Engineer: The target is a DUF3106 domain-containing protein: MSTMTRTTRLLLTLLLCASPCAALWAQDRPPGPPPGPPPHDGPGPRGAETPMPEWDTLSAQQRQVLIDALRERWNDAPDERPRMFRHARRWLDMTPEQRKQAKAGMDRFRNMSPEQRREAKALFERMRTLSPQQRNELQQRWQKMSPAERSAWLRAHPPVDD

The starting minibinder is: MSILEKAKKLFSGLDSDDTEVALEVAKSIFNRYSKEENGSEDEEKKLVKFAAFILIYLLFKVFYF

Analyst: Every structure and binding outcome here is computed, not measured.

Engineer: How do the binder mutations F11→L, V21→Y and F53→T affect binding?

Analyst: Negatively, most likely. In the starting design, F11 grazes target Q98, helix 2's V21 nestles among target F124, M127, R128 and R135, and helix 3's F53 meets target G105 and F109. The mutant has no reliable pose, so blame is unclear.

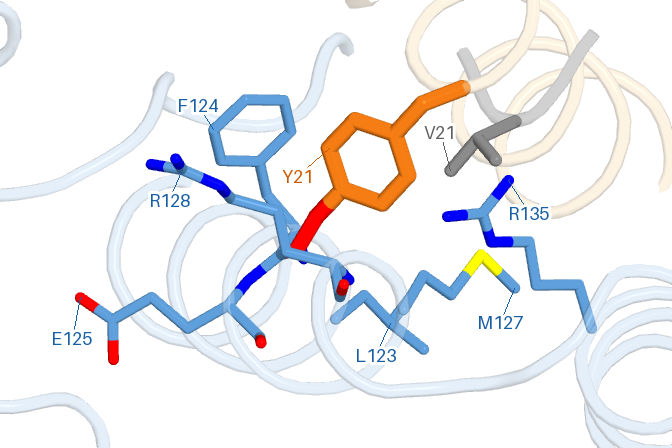
V21→Y near target F124, M127, R128 and R135, with the old side chain gray, the new orange and target residues blue. The close-ups each come from a single predicted structure, whose polar contacts are dashed; the text counts only contacts that most of the models share.

Engineer: Should V25→A with L59→V keep, gain or lose binding?

Analyst: Likely lose it, with no dependable pose. L59 has no lasting contact, but V25 rests against target A120, L123 and F124, a hydrophobic patch alanine may underfill.

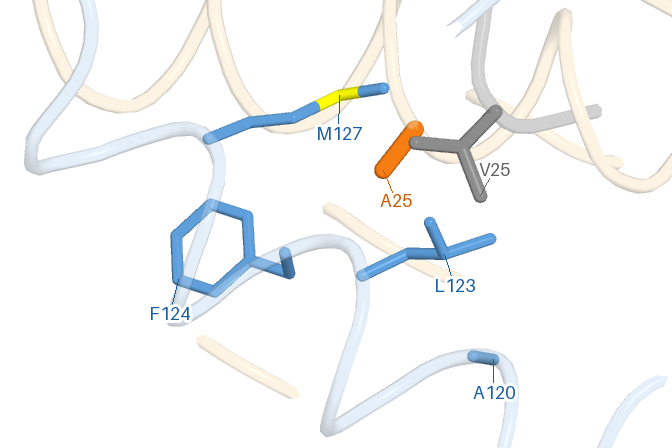
V25→A beside target A120, L123 and F124.

Engineer: Will the target be bound less tightly after F53→Y and F65→Y?

Analyst: No, about equally tightly in the prediction. The binder shifts, Y53 keeps target G105 but loses F109, and position 65 gives up its backbone hydrogen bond to target R83. Those contacts seem dispensable.

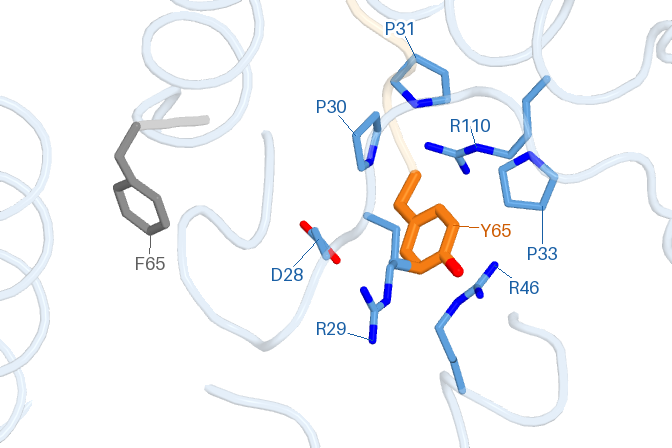
F65→Y near target D28, R29 and R46, with the old binder laid onto the new pose.

Engineer: True or false: S28→R with F53→I weakens binding.

Analyst: True, as predicted, and the pose becomes uncertain. Little S28 lies against target W142, where arginine may not fit, though replacing F53's ring could also matter.

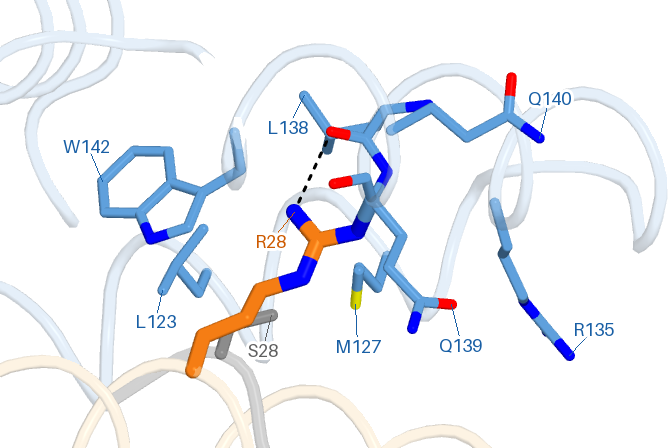
S28→R near target Q139 and W142.

Engineer: What is the impact of V25→T with K61→Q?

Analyst: Negligible, most likely. In a shifted pose, threonine, shaped like valine, retains target L123 and F124 but not A120. Position 61, previously free, now reaches target K121.

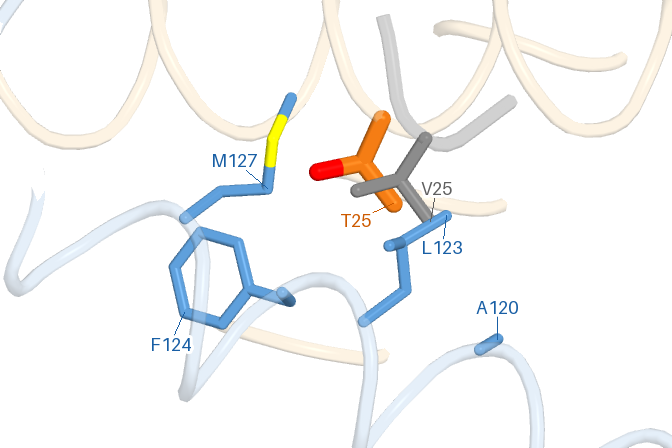
V25→T beside target A120, L123 and F124.

Engineer: What should I expect from F11→M with Y57→R?

Analyst: Probably lost binding, with no settled pose. F11 is peripheral, while Y57 leans on target F109. Trading that ring for a positive charge may suit this arginine-rich target poorly.

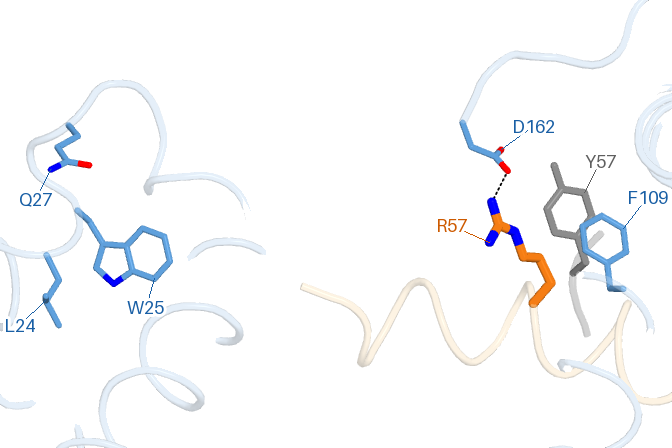
Y57→R near target W25 and F109.

Engineer: Does the grip loosen after D18→P, L58→A and F63→R?

Analyst: Yes, it is predicted to, and no trustworthy pose emerges. D18's salt bridge to target R128, L58's contact with target K121 and F124, and F63's with target W25 are all at stake together.

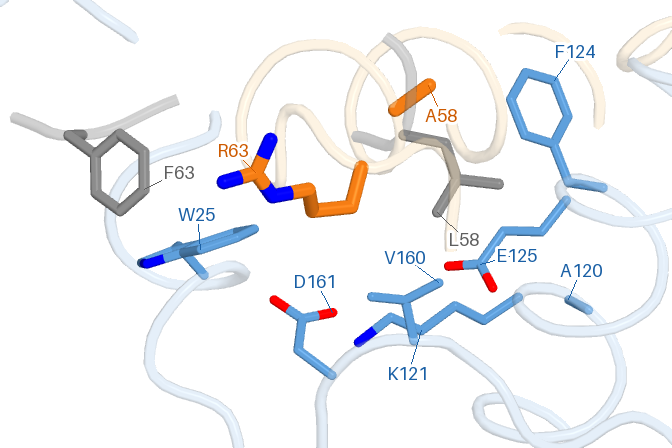
F63→R and L58→A with target W25, K121 and F124, the mutant laid onto the earlier pose.

Engineer: True or false: L10→N with V21→Y makes a weaker binder.

Analyst: True in the model, which cannot place it reliably. L10 touches target Q101 and makes a backbone hydrogen bond to Q98. Both Y21 mutants fare worse, suggesting crowding, but neither isolates it.

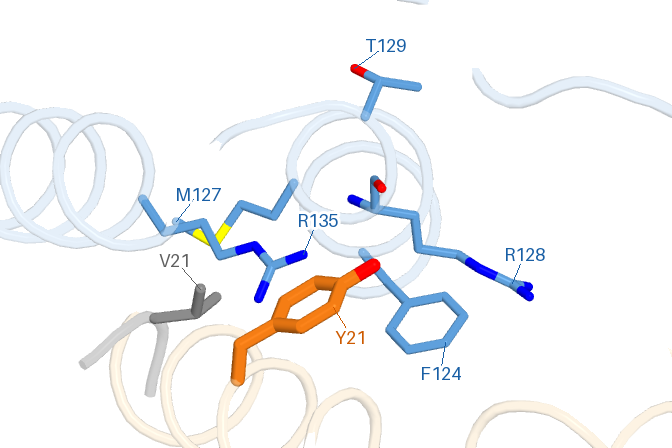
V21→Y near target F124, M127 and R128.

Engineer: How would you describe the impact of S12→P with F53→S?

Analyst: Positive, most likely, and this becomes the current lead. The binder repositions, and loop residue 12 brushes target R90 instead of Q98. S53 gives up target F109 but hydrogen-bonds to the backbone of G105. A small hydroxyl may suit that exposed backbone, although proline could help by stiffening the loop.

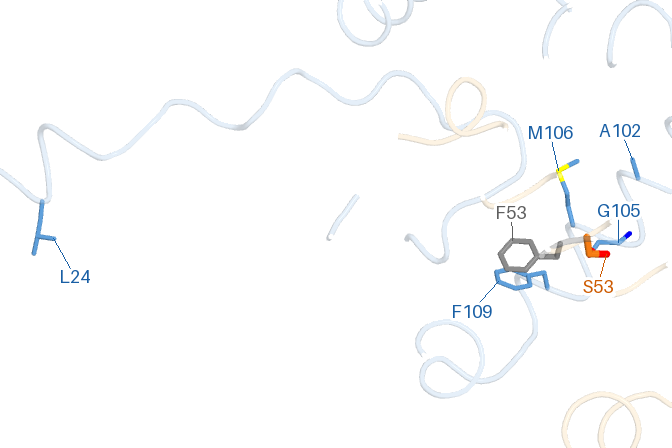
F53→S near target G105 and F109.

Engineer: Is V21→D with Y33→Q expected to keep, gain or lose binding?

Analyst: Likely to lose a great deal, with no credible pose. Despite the nearby arginines, aspartate may bury a charge against target F124 and M127, where valine sat. The ring of Y33, which met target R108 and M112, also goes.

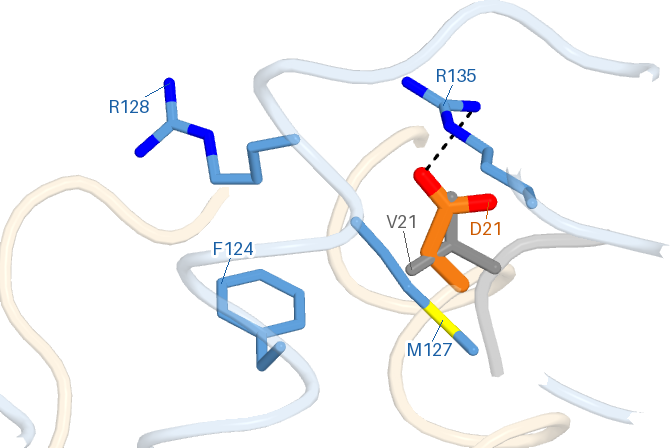
V21→D among target F124, M127, R128 and R135.

Engineer: Is the target held less tightly after V21→I and F60→Y?

Analyst: No, predicted binding is about level. Isoleucine, also branched and hydrophobic, keeps valine's partners. As the pose shifts, position 60 leaves target H87 to skim R90, and binder F63 picks up H87.

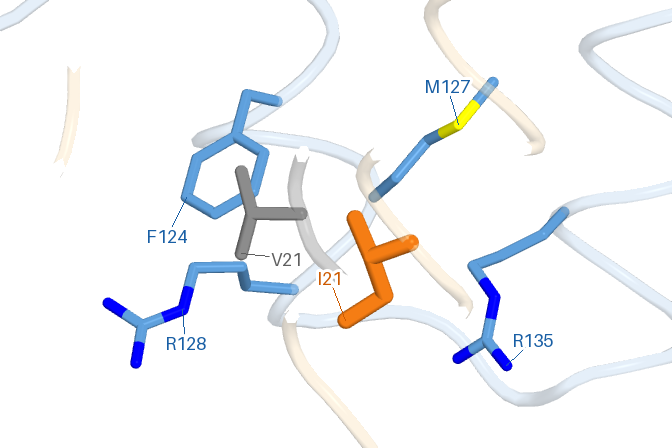
V21→I among target F124, M127, R128 and R135.

Engineer: True or false: E37→Q with Y64→F weakens binding.

Analyst: True, the prediction says. Loop position 37 has no stable partner either way. Position 64 loses its backbone hydrogen bond to target R73 and only grazes target L12. The shifted pose adds contacts for binder S53 and Y57, but brings binder K61 near target K121, where like charges may repel.

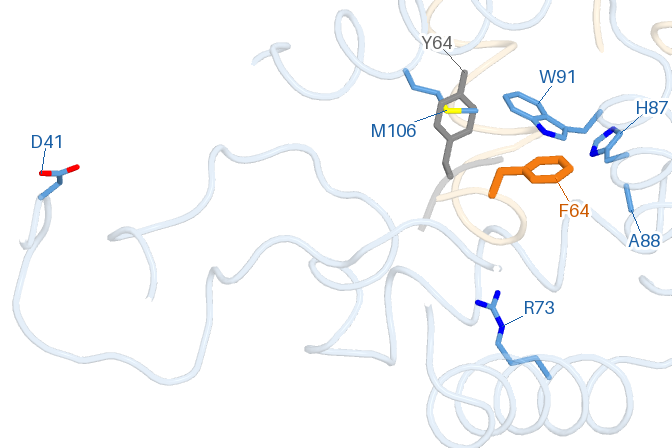
Y64→F near target R73, W91 and M106.

Engineer: What do K27→L and F63→V do to binding?

Analyst: Most likely harm it, leaving the pose unresolved. K27 lies along target Q139, with a backbone hydrogen bond to Q143, and F63 meets target W91. Leucine may suit those polar neighbours poorly, and valine offers tryptophan less surface.

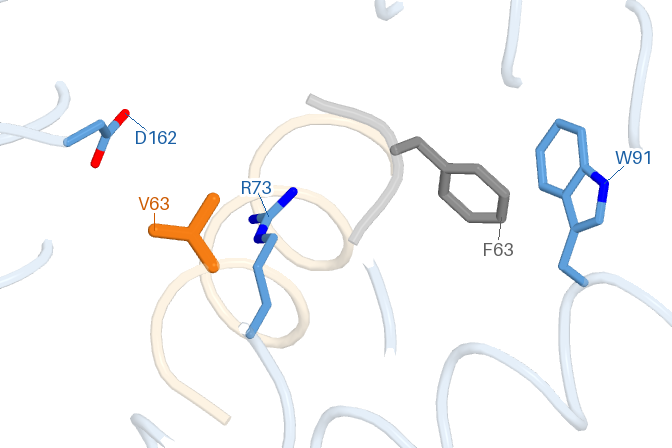
F63→V near target R73 and W91, with the mutant laid onto the earlier pose.

Engineer: Should I56→Y, L59→V and Y64→F together keep, gain or lose binding?

Analyst: Likely gain it, making this the current lead. In a new pose, Y56 adds target A102 to its M106 contact, and V59 stays on target H87, adding a backbone hydrogen bond. F64 trades the bond to target R73 for hydrophobic contact with W91 and M106. L59→V and Y64→F each appeared in weaker mutants, so context seems to matter.

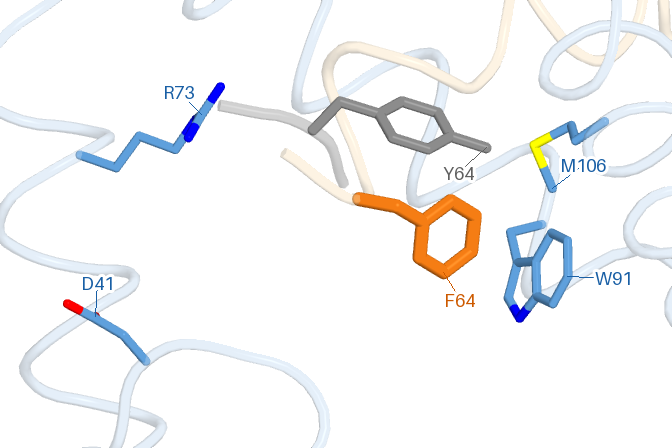
Y64→F near target W91 and M106.

Engineer: Will binding be less tight after D18→Y and K27→E?

Analyst: Yes, by the prediction. Y18 touches target F124 and hydrogen-bonds to R83 and R128, but forfeits the R128 salt bridge. E27 hardly reaches target Q139. Binder E24 gains a bridge to target R135, yet binder S28, F60 and K61 lose contacts, which may outweigh the gains.

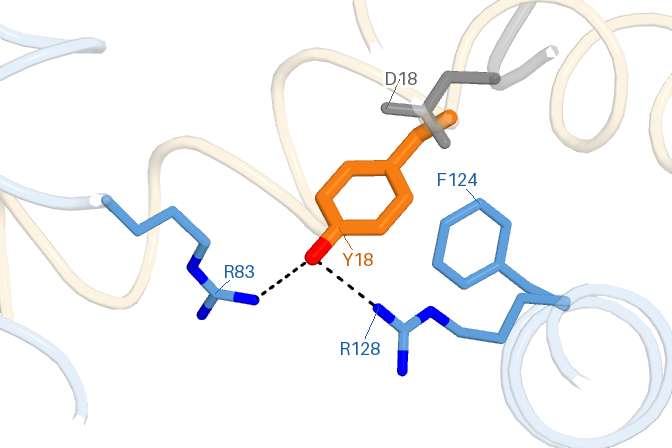
D18→Y beside target R83, F124 and R128.

Engineer: True or false: D18→E with L58→M makes a weaker binder.

Analyst: False, it is predicted to be far stronger and becomes the current lead. The longer E18 moves its salt bridge from target R128 to R83, hydrogen-bonds to H87 and touches F124. M58 retains target K121 and F124 and adds a backbone hydrogen bond to R83. Binder K61 also no longer crowds target K121. Either mutation, or both, could be responsible.

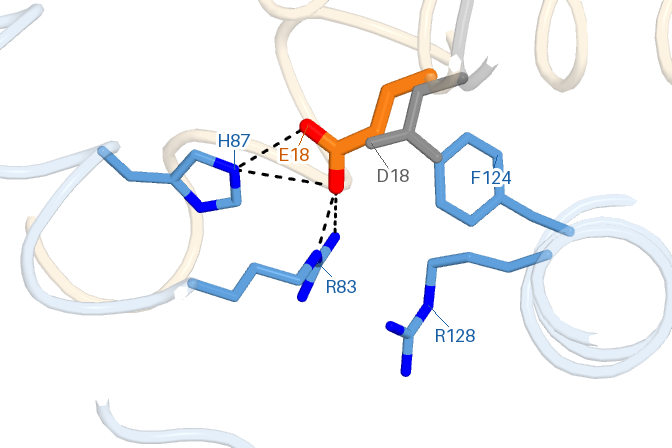
D18→E among target R83, H87, F124 and R128.

Engineer: And the impact of E24→D with E36→R?

Analyst: Negligible, most likely, so the current lead stays. E24 spans target M127, R135 and Q139 and hydrogen-bonds to N136. The shorter D24 makes a salt bridge to R135 instead, perhaps offsetting contacts lost here and at binder K27, S28 and M58. Position 36 stays unengaged.

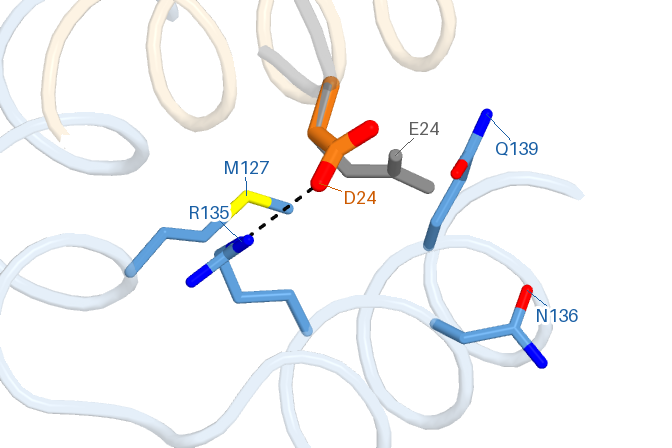
E24→D near target M127, R135, N136 and Q139.

Engineer: Which design is best overall?

Analyst: The one carrying S12→P, D18→E, F53→S, I56→Y, L58→M, L59→V and Y64→F, predicted to bind far better than the start, with a confidently modelled interface: MSILEKAKKLFPGLDSDETEVALEVAKSIFNRYSKEENGSEDEEKKLVKFAASILYYMVFKVFFF

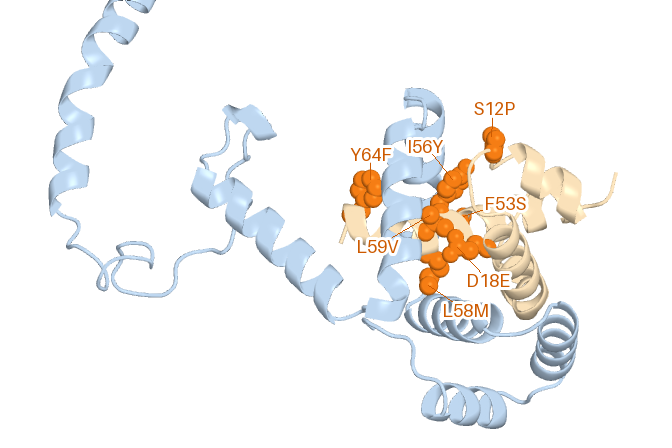
The whole final complex, target pale blue and binder pale orange, with side chains that differ from the start as orange spheres.

Engineer: What does this target want from a binder?

Analyst: The predictions favor a hydrophobic core edged with acids. On binder helix 2, that means compact, branched side chains at 21 and 25 against target F124 and its neighbours, a small residue at 28 by target W142, and glutamates at 18 and 20 for target R83 and R135.

On helix 3, they favor serine at 53, which ends up hydrogen-bonded to target R108, and methionine at 58 against target F124. Aromatics at 56, 57, 60, 63 and 64 cover the target from H87 and W91 to M106 and F109.

They lean against bulk or charge at 21, shrinking 25, 58 or 63, removing the acid at 18, and arginine at 28 or 57. Since mutations always came in groups, these preferences remain inferences.